Designing a minibinder for a truncated hemoglobin

The target was the group 1 truncated hemoglobin of Blepharisma stoltei.

Target sequence: MATNFERVGGHNAVVALIDGLYSKILANPITAAAFAGKDVNHVKAMQVEYWSEWLGSGTPYTGRSMADGHRGLNLSKEQFDLVAGFLLATLRELNLDEAYVNAVMAHAGGLESEIINL

Starting binder sequence: DDDDDELTEEEVEQVRELFAIFVAAFEKDFEQLDPDSFALKLFVRMMASVVRLFGKNPKRRAQVLEVFKEQVDPDDPRDRVQLELLERAYEAAQ

Predicted structure:
């Protein structure tokens, strides 16, 4: 049985998603400011691990909890909404099946309380 | 302050870029003529956040809405759904 990870295109597809997302985040000064002073390449690598594990890659996510990883960022609700919008835009640019788009967006939305204003 | 009442040209460009990104992301949803769908309610939330981020006072919020409307053709039926939703986003941001 193919995993969801394999069905979306595996590692390369998750990398493309994270690259596209962070390209948009860093191009906009409001969302880029949330990552000032952060090692963005490390953050992107952790995001690839997180979403790959969630899709069933079988490779464990080795990073911090979502709350611990976002502690001290002071991400506002408005910044979160922009990032969520960039995520949706990137998912659809990649032409993923809408069931996966919806699942990713629902999961990301459920993380809001773990991310905002810690 | 008078400078705080107007968007800068840089801010206008940022608003246009965000508009373009989000409208493209929801393009297929606008073809459904149901402004109350879950997807289009999410669009309203995202655009309201744009209005709030650039619109720290009422004059600036009105300017953000004007920038959105510049991108919309009110004579195109598909754009009428967008226009309605942008008005809702403006009201939600107040």
């Amino acid at each position: 049985m193919a995993t969801n990870f394999e069905r979306v295109g595996g590692h390369n597809a998750v990398v493309a998603l994270i690259d596209g997302l962070y390209s948009k985040i860093l191009a906009n000064p409001i969302t880029a400011a949330a990552f000032a002073g952060k090692d963005v390449n490390h953050v992107k690598a952790m995001q690839v691990e997180y979403w790959s594990e969630w899709l069933g890659s079988g490779t464990p996510y080795t990073g911090r909890s979502m709350a611990d990883g976002h502690r001290g960022l002071n991400l506002s609700k408005e910044q979160f909404d922009l990032v969520a919008g960039f995520l949706l835009a990137t998912l659809r640019e990649l032409n993923l099946d809408e069931a996966y788009v919806n699942a990713v967006m629902a999961h990301a939305g459920g993380l809001e309380s773990e991310i905002i204003n810690l | 302050d008078d400078d705080d009442d107007e968007l800068t040209e840089e801010e206008v460009e940022q608003v246009r870029e965000l508009f373009a990104i989000f409208v493209a992301a929801f393009e297929k949803d606008f073809e459904q003529l149901d402004p109350d769908s879950f997807a289009l309610k999410l669009f309203v939330r995202m655009m309201a956040s744009v209005v709030r981020l650039f619109g720290k006072n009422p004059k600036r919020r009105a300017q953000v809405l004007e920038v959105f409307k510049e991108q919309v053709d009110p004579d195109d039926p598909r754009d009428r759904v967008q226009l309605e939703l942008l008005e809702r986003a403006y009201e939600a941001a107040q």

Every structure and every effect on binding described here was predicted by computer, not measured.

The first step, Glu17→Phe + Leu18→Ala + Phe22→Leu + Arg52→Ile in the binder, was predicted to impair binding. In the first helix, Phe17 reached the target's Ala27 and Asn28, but the smaller side chains at 18 and 22 largely withdrew from its hydrophobic Leu82 and Phe86. In the second helix, Ile52 could not keep arginine's salt bridge to the target's Glu78. The mutations' separate effects were unresolved, and the starting design remained the baseline, the best design so far.

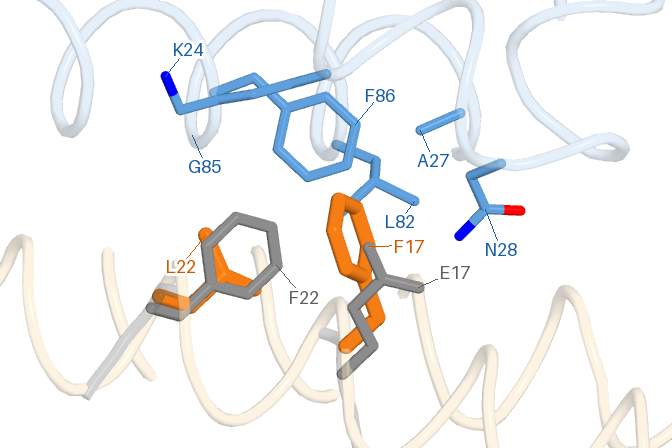
Phe22→Leu and Glu17→Phe near the target's Asn28, Leu82 and Phe86, with old side chains in gray, new ones in orange and target residues in blue. In every panel, a dashed line is a polar contact in that particular model; only those that persist from model to model count as bonds in the text.

With Leu18→Tyr, the binder was predicted to bind far worse. Tyrosine kept leucine's contacts with the target's Leu82 and Phe86 and added Asn28, so lost contacts were not the explanation. Its rigid ring and polar hydroxyl may have fitted this hydrophobic spot poorly.

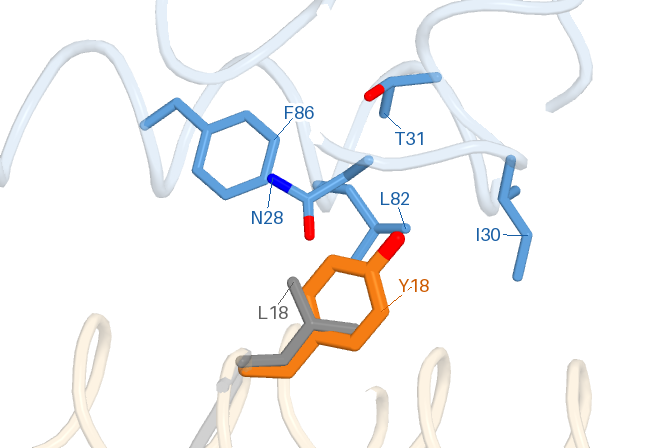
Leu18→Tyr beside the target's Asn28, Leu82 and Phe86.

Gln14→Trp left predicted binding about the same. Glutamine had rested against the target's Pro29, and tryptophan extended that contact to Ala27 and Asn28. Covering more of this patch brought no evident benefit, and Gln14 stayed.

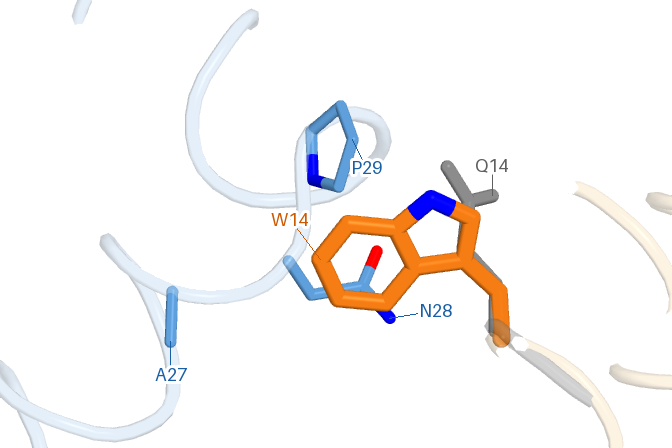
Gln14→Trp with the target's Ala27, Asn28 and Pro29.

Phe22→Tyr + Ala25→Asp + Ser49→Asp + Phe54→Met was predicted to destabilize the complex severely. The variant could not be placed reliably on the target, so its contacts were unknown. In the baseline, Ser49 hydrogen-bonded to the target's Asp81 and lay against Glu78, where another acid would probably be repelled. Ala25 sat against the target's Ala89, an unpromising place for a charge. Neither suspicion could be separated from the changes to the phenylalanines.

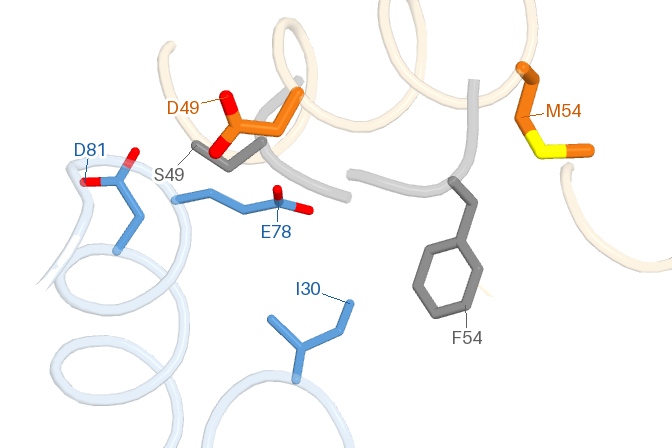
Ser49→Asp and Phe54→Met with the target's Ile30, Glu78 and Asp81.

On its own, Phe22→Leu made no appreciable difference to predicted binding and was not kept. Leucine still lay against the target's Gly85 but gave up Leu82 and Phe86. The aromatic ring therefore seemed dispensable, suggesting that the first step's loss involved its other mutations.

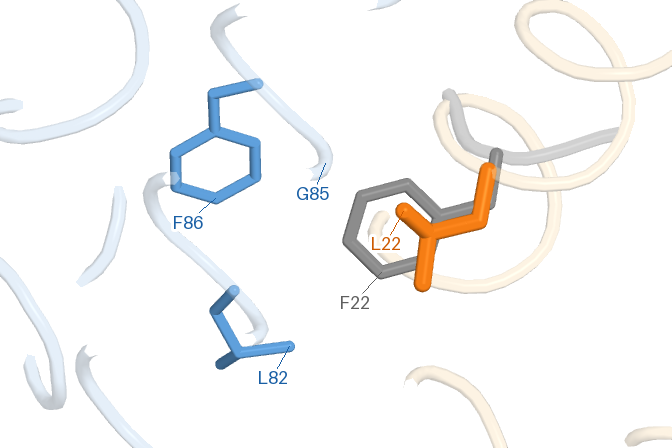
Phe22→Leu next to the target's Leu82, Gly85 and Phe86.

The next step, Leu18→Met, was predicted to impair binding. Methionine held on to the target's Leu82 but traded Phe86 for Asn28, while the binder's Met46 lost touch with the target's Ala84. Together with the tyrosine result, this suggested that position 18 depended on leucine's compact, branched shape as well as its hydrophobicity.

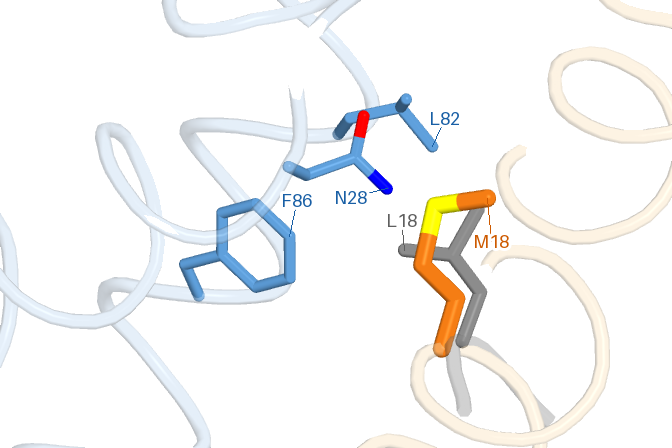
Leu18→Met among the target's Asn28, Leu82 and Phe86.

Leu53→Arg was predicted to destabilize the complex greatly, and no dependable binding arrangement emerged. In the binder's second helix, Leu53 had nestled against the target's Ile30, Glu78 and Leu82. Although the glutamate offered an opposite charge, a long, charged side chain was probably a poor match for the hydrophobic residues beside it.

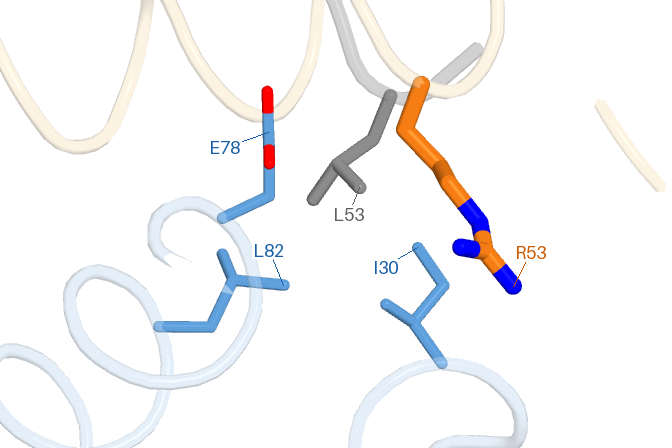
Leu53→Arg with the target's Ile30, Glu78 and Leu82.

Glu10→Ala + Lys28→Pro + Leu42→Trp + Leu53→Ile was predicted to improve binding, and this variant became the baseline. Ile53 kept leucine's partners and its hydrophobic character, while position 10 remained out of contact. Positions 28 and 42 had made no lasting contact before, but now Pro28 met the target's Arg92 and Trp42 grazed its Phe80 and Asp81. The binder's Met46 also reached Asp81. Broader packing, or the removal of a lysine near Arg92, might have helped, though no single mutation could be credited.

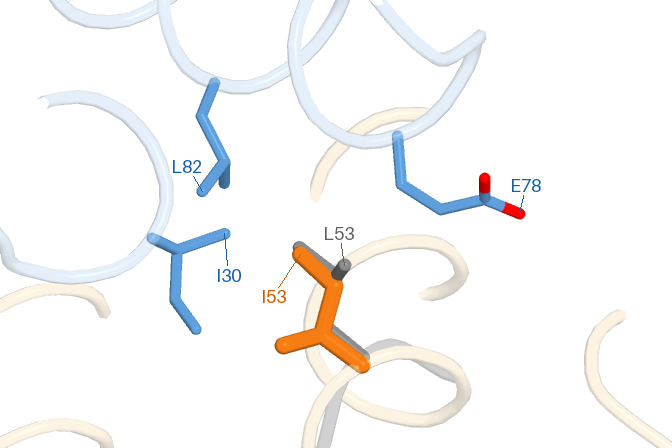
Leu53→Ile against the target's Ile30, Glu78 and Leu82.

The binder carrying Ile21→Asp + Arg45→Pro + Val50→Ile + Arg52→Tyr was predicted to bind much worse, and its position on the target was uncertain. The mutations removed the arginines that had formed salt bridges with the target's Asp81, Glu112 and Glu78. They also put a charge where Ile21 had touched the target's Phe86, and a proline inside the second helix. Any of these could have contributed.

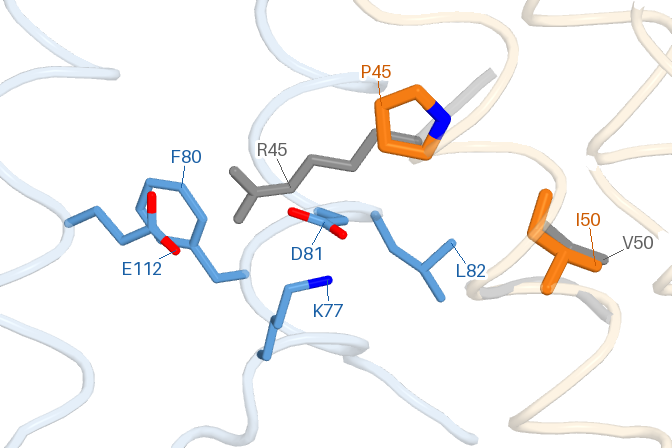
Arg45→Pro and Val50→Ile laid onto the earlier design's pose, near the target's Asp81, Leu82 and Glu112.

Predicted binding was essentially unchanged by Asp5→Leu. This position lay in a loop near the binder's N-terminus, where neither side chain made lasting contact with the target. The baseline kept its aspartate.

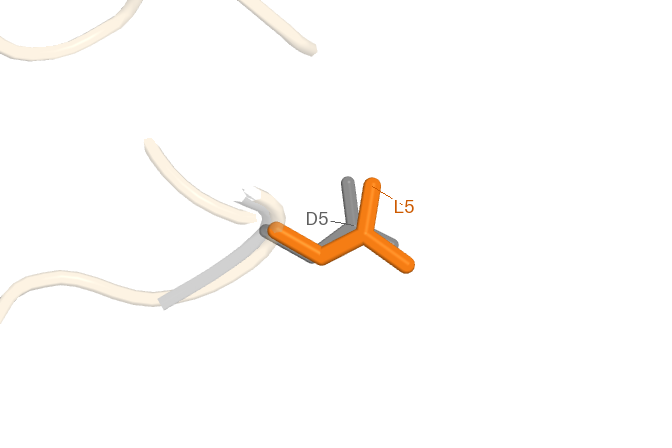
Asp5→Leu, with no target residue close enough to be drawn.

Val50→Pro was predicted to impair binding severely. Both side chains only brushed the target's Leu82, but the binder's nearby Met46 and Ser49 lost their packing against Asp81, even as Trp42 gained the target's Ala84. Proline lacks the backbone hydrogen that a helix uses for hydrogen bonding, so it probably distorted the second helix and disturbed its neighbors.

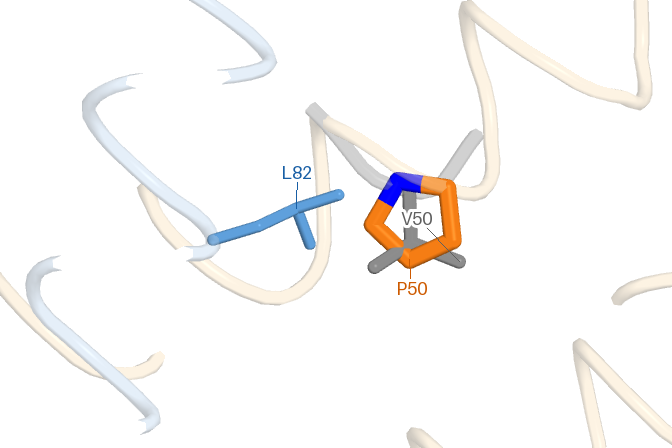
Val50→Pro beside the target's Leu82.

Gln14→Met + Ile21→Trp + Phe22→Ser + Met46→Tyr was predicted to leave the complex far less stable. Met14 kept the contact with the target's Pro29, and Trp21 spread from Phe86 onto Lys24, Gly85 and Ala89. Ser22 lost contact altogether, while Tyr46 left Asp81 and Ala84 and took over Phe22's former partners, Leu82, Gly85 and Phe86. The binder's Leu18 also came away from Leu82. Rearranging the bulk at the center may have spoiled the fit, despite the new contacts.

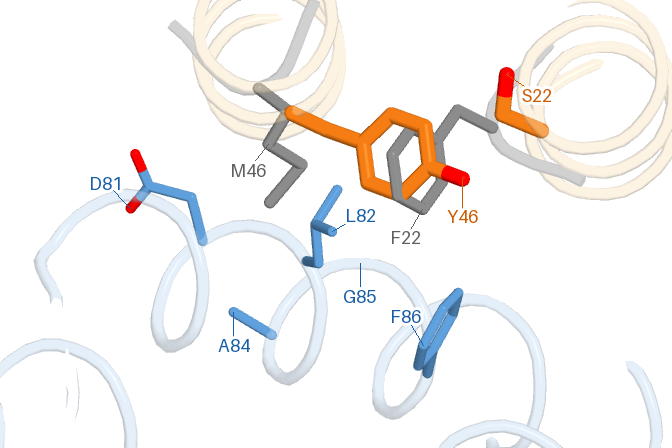
Met46→Tyr and Phe22→Ser around the target's Leu82, Gly85 and Phe86.

For Leu18→Tyr + Ile21→Val + Phe26→Tyr + Asp29→Arg, the prediction was much worse binding. Val21 and Tyr26 preserved the contacts with the target's Phe86 and Leu88, respectively. Arg29 exchanged aspartate's salt bridge with the target's Arg92 for one with Glu98, leaving like charges close together at Arg92. Tyr18 again reached the target's Asn28. Since that mutation had been very costly alone, it could have accounted for the loss, and the charge reversal could not be judged separately.

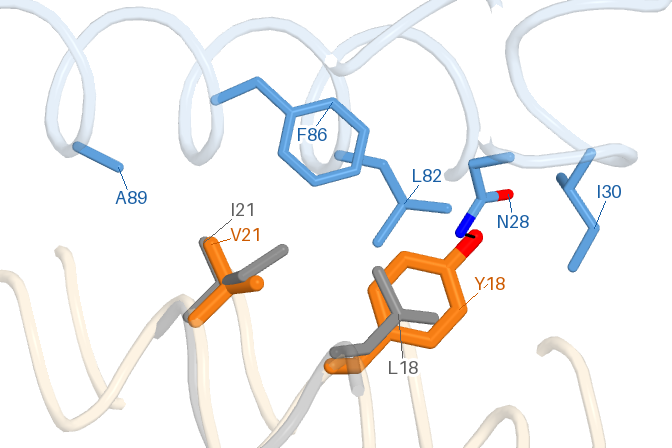
Leu18→Tyr and Ile21→Val near the target's Asn28, Leu82, Phe86 and Ala89.

Ala25→Ser was predicted to destabilize the complex. Serine retained alanine's packing against the target's Leu88 and Ala89 and its backbone hydrogen bond to Arg92, so the local contacts did not explain the result. A hydroxyl may have been unwelcome on this nonpolar surface, and serine also favors helices less than alanine does.

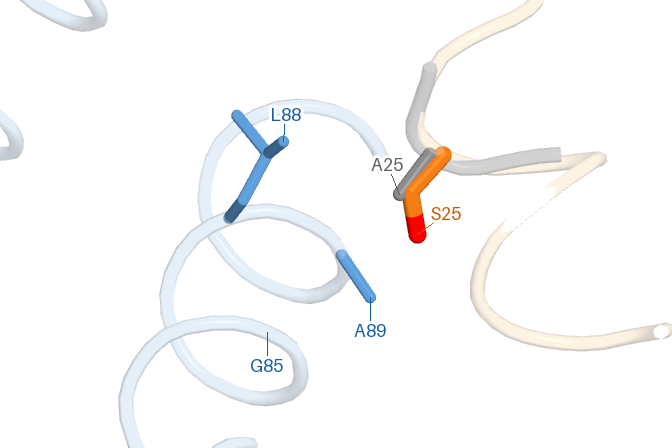
Ala25→Ser facing the target's Gly85, Leu88 and Ala89.

With Ala39→Leu, the binder was predicted to bind better, and the mutation joined the baseline. Alanine, in the second helix, had made no lasting contact, whereas leucine reached the target's Met105. The binder's neighboring Phe38 also settled against Met105 and Ala106. This added hydrophobic packing apparently outweighed the binder's Met46 leaving Asp81 and its Asp29 drawing near the target's like-charged Glu98.

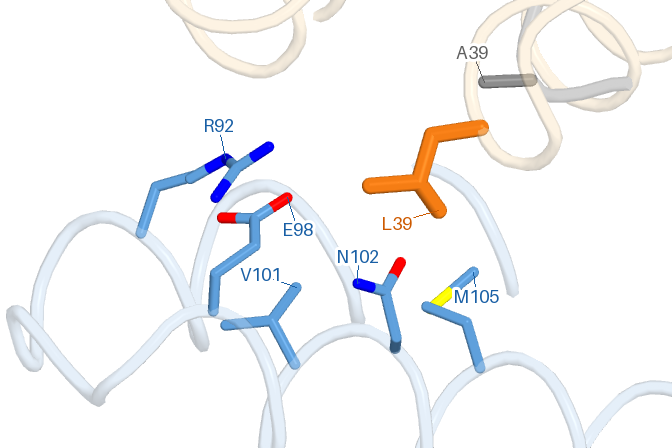
Ala39→Leu near the target's Val101, Asn102 and Met105.

Ile21→Met was predicted to bind about as well as the baseline. Methionine maintained the first helix's contact with the target's Phe86 and added Lys24 and Ala89. The position seemed to tolerate a longer hydrophobic side chain without gaining from it, so Ile21 stayed.

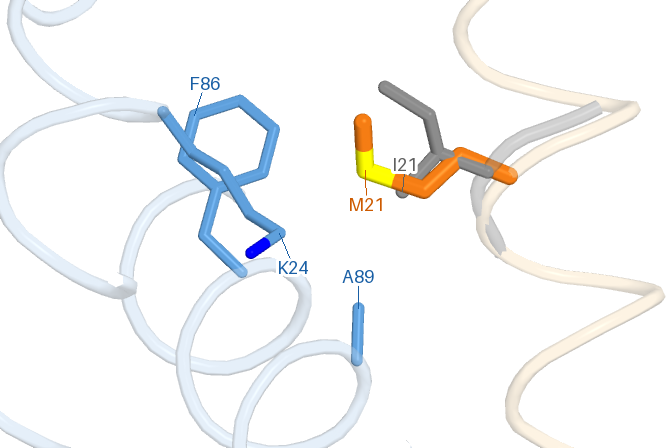
Ile21→Met with the target's Lys24, Phe86 and Ala89.

The best design overall carried Glu10→Ala + Lys28→Pro + Ala39→Leu + Leu42→Trp + Leu53→Ile. It was predicted to bind better than the starting design, with a confidently modelled interface.

Final binder sequence: DDDDDELTEAEVEQVRELFAIFVAAFEPDFEQLDPDSFLLKWFVRMMASVVRIFGKNPKRRAQVLEVFKEQVDPDDPRDRVQLELLERAYEAAQ

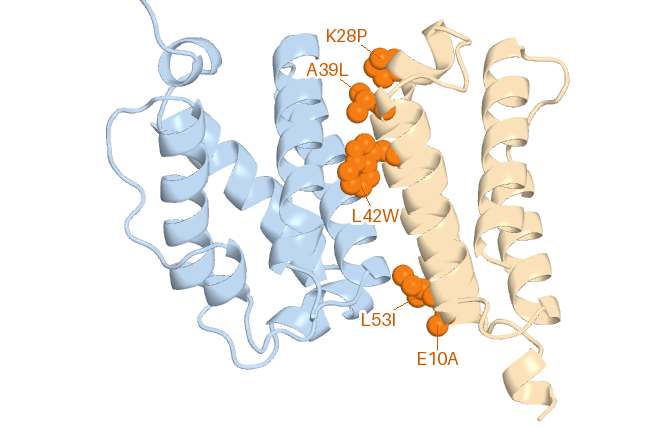
The whole final complex, with the target in pale blue, the binder in pale orange and the side chains that differ from the start as orange spheres.

For this target, the predictions favored hydrophobic side chains along the helix bearing its Leu82, Gly85, Phe86, Leu88 and Ala89. On the binder, that meant leucine at 18, alanine at 25, isoleucine or methionine at 21, and phenylalanine or leucine at 22, with Phe26 and Met46 alongside. Position 53 suited leucine or isoleucine, which joined Phe54 against the target's Ile30. Extending the packing to the target's Met105 was also favored, and the binder's Phe38, Leu39 and Trp42 all met that residue in the final model.

Polar contacts bordered this core, pairing the binder's Asp29 with the target's Arg92, Arg45 with Asp81 and Glu112, Ser49 with Asp81, and Arg52 with Glu78. Variants that replaced these binder residues were predicted to bind worse, but always carried other mutations too. The clearest things to avoid, by these predictions, were tyrosine or methionine at 18, serine at 25, proline at 50 and arginine at 53. Extra contacts from positions 14 and 21 brought no predicted gain.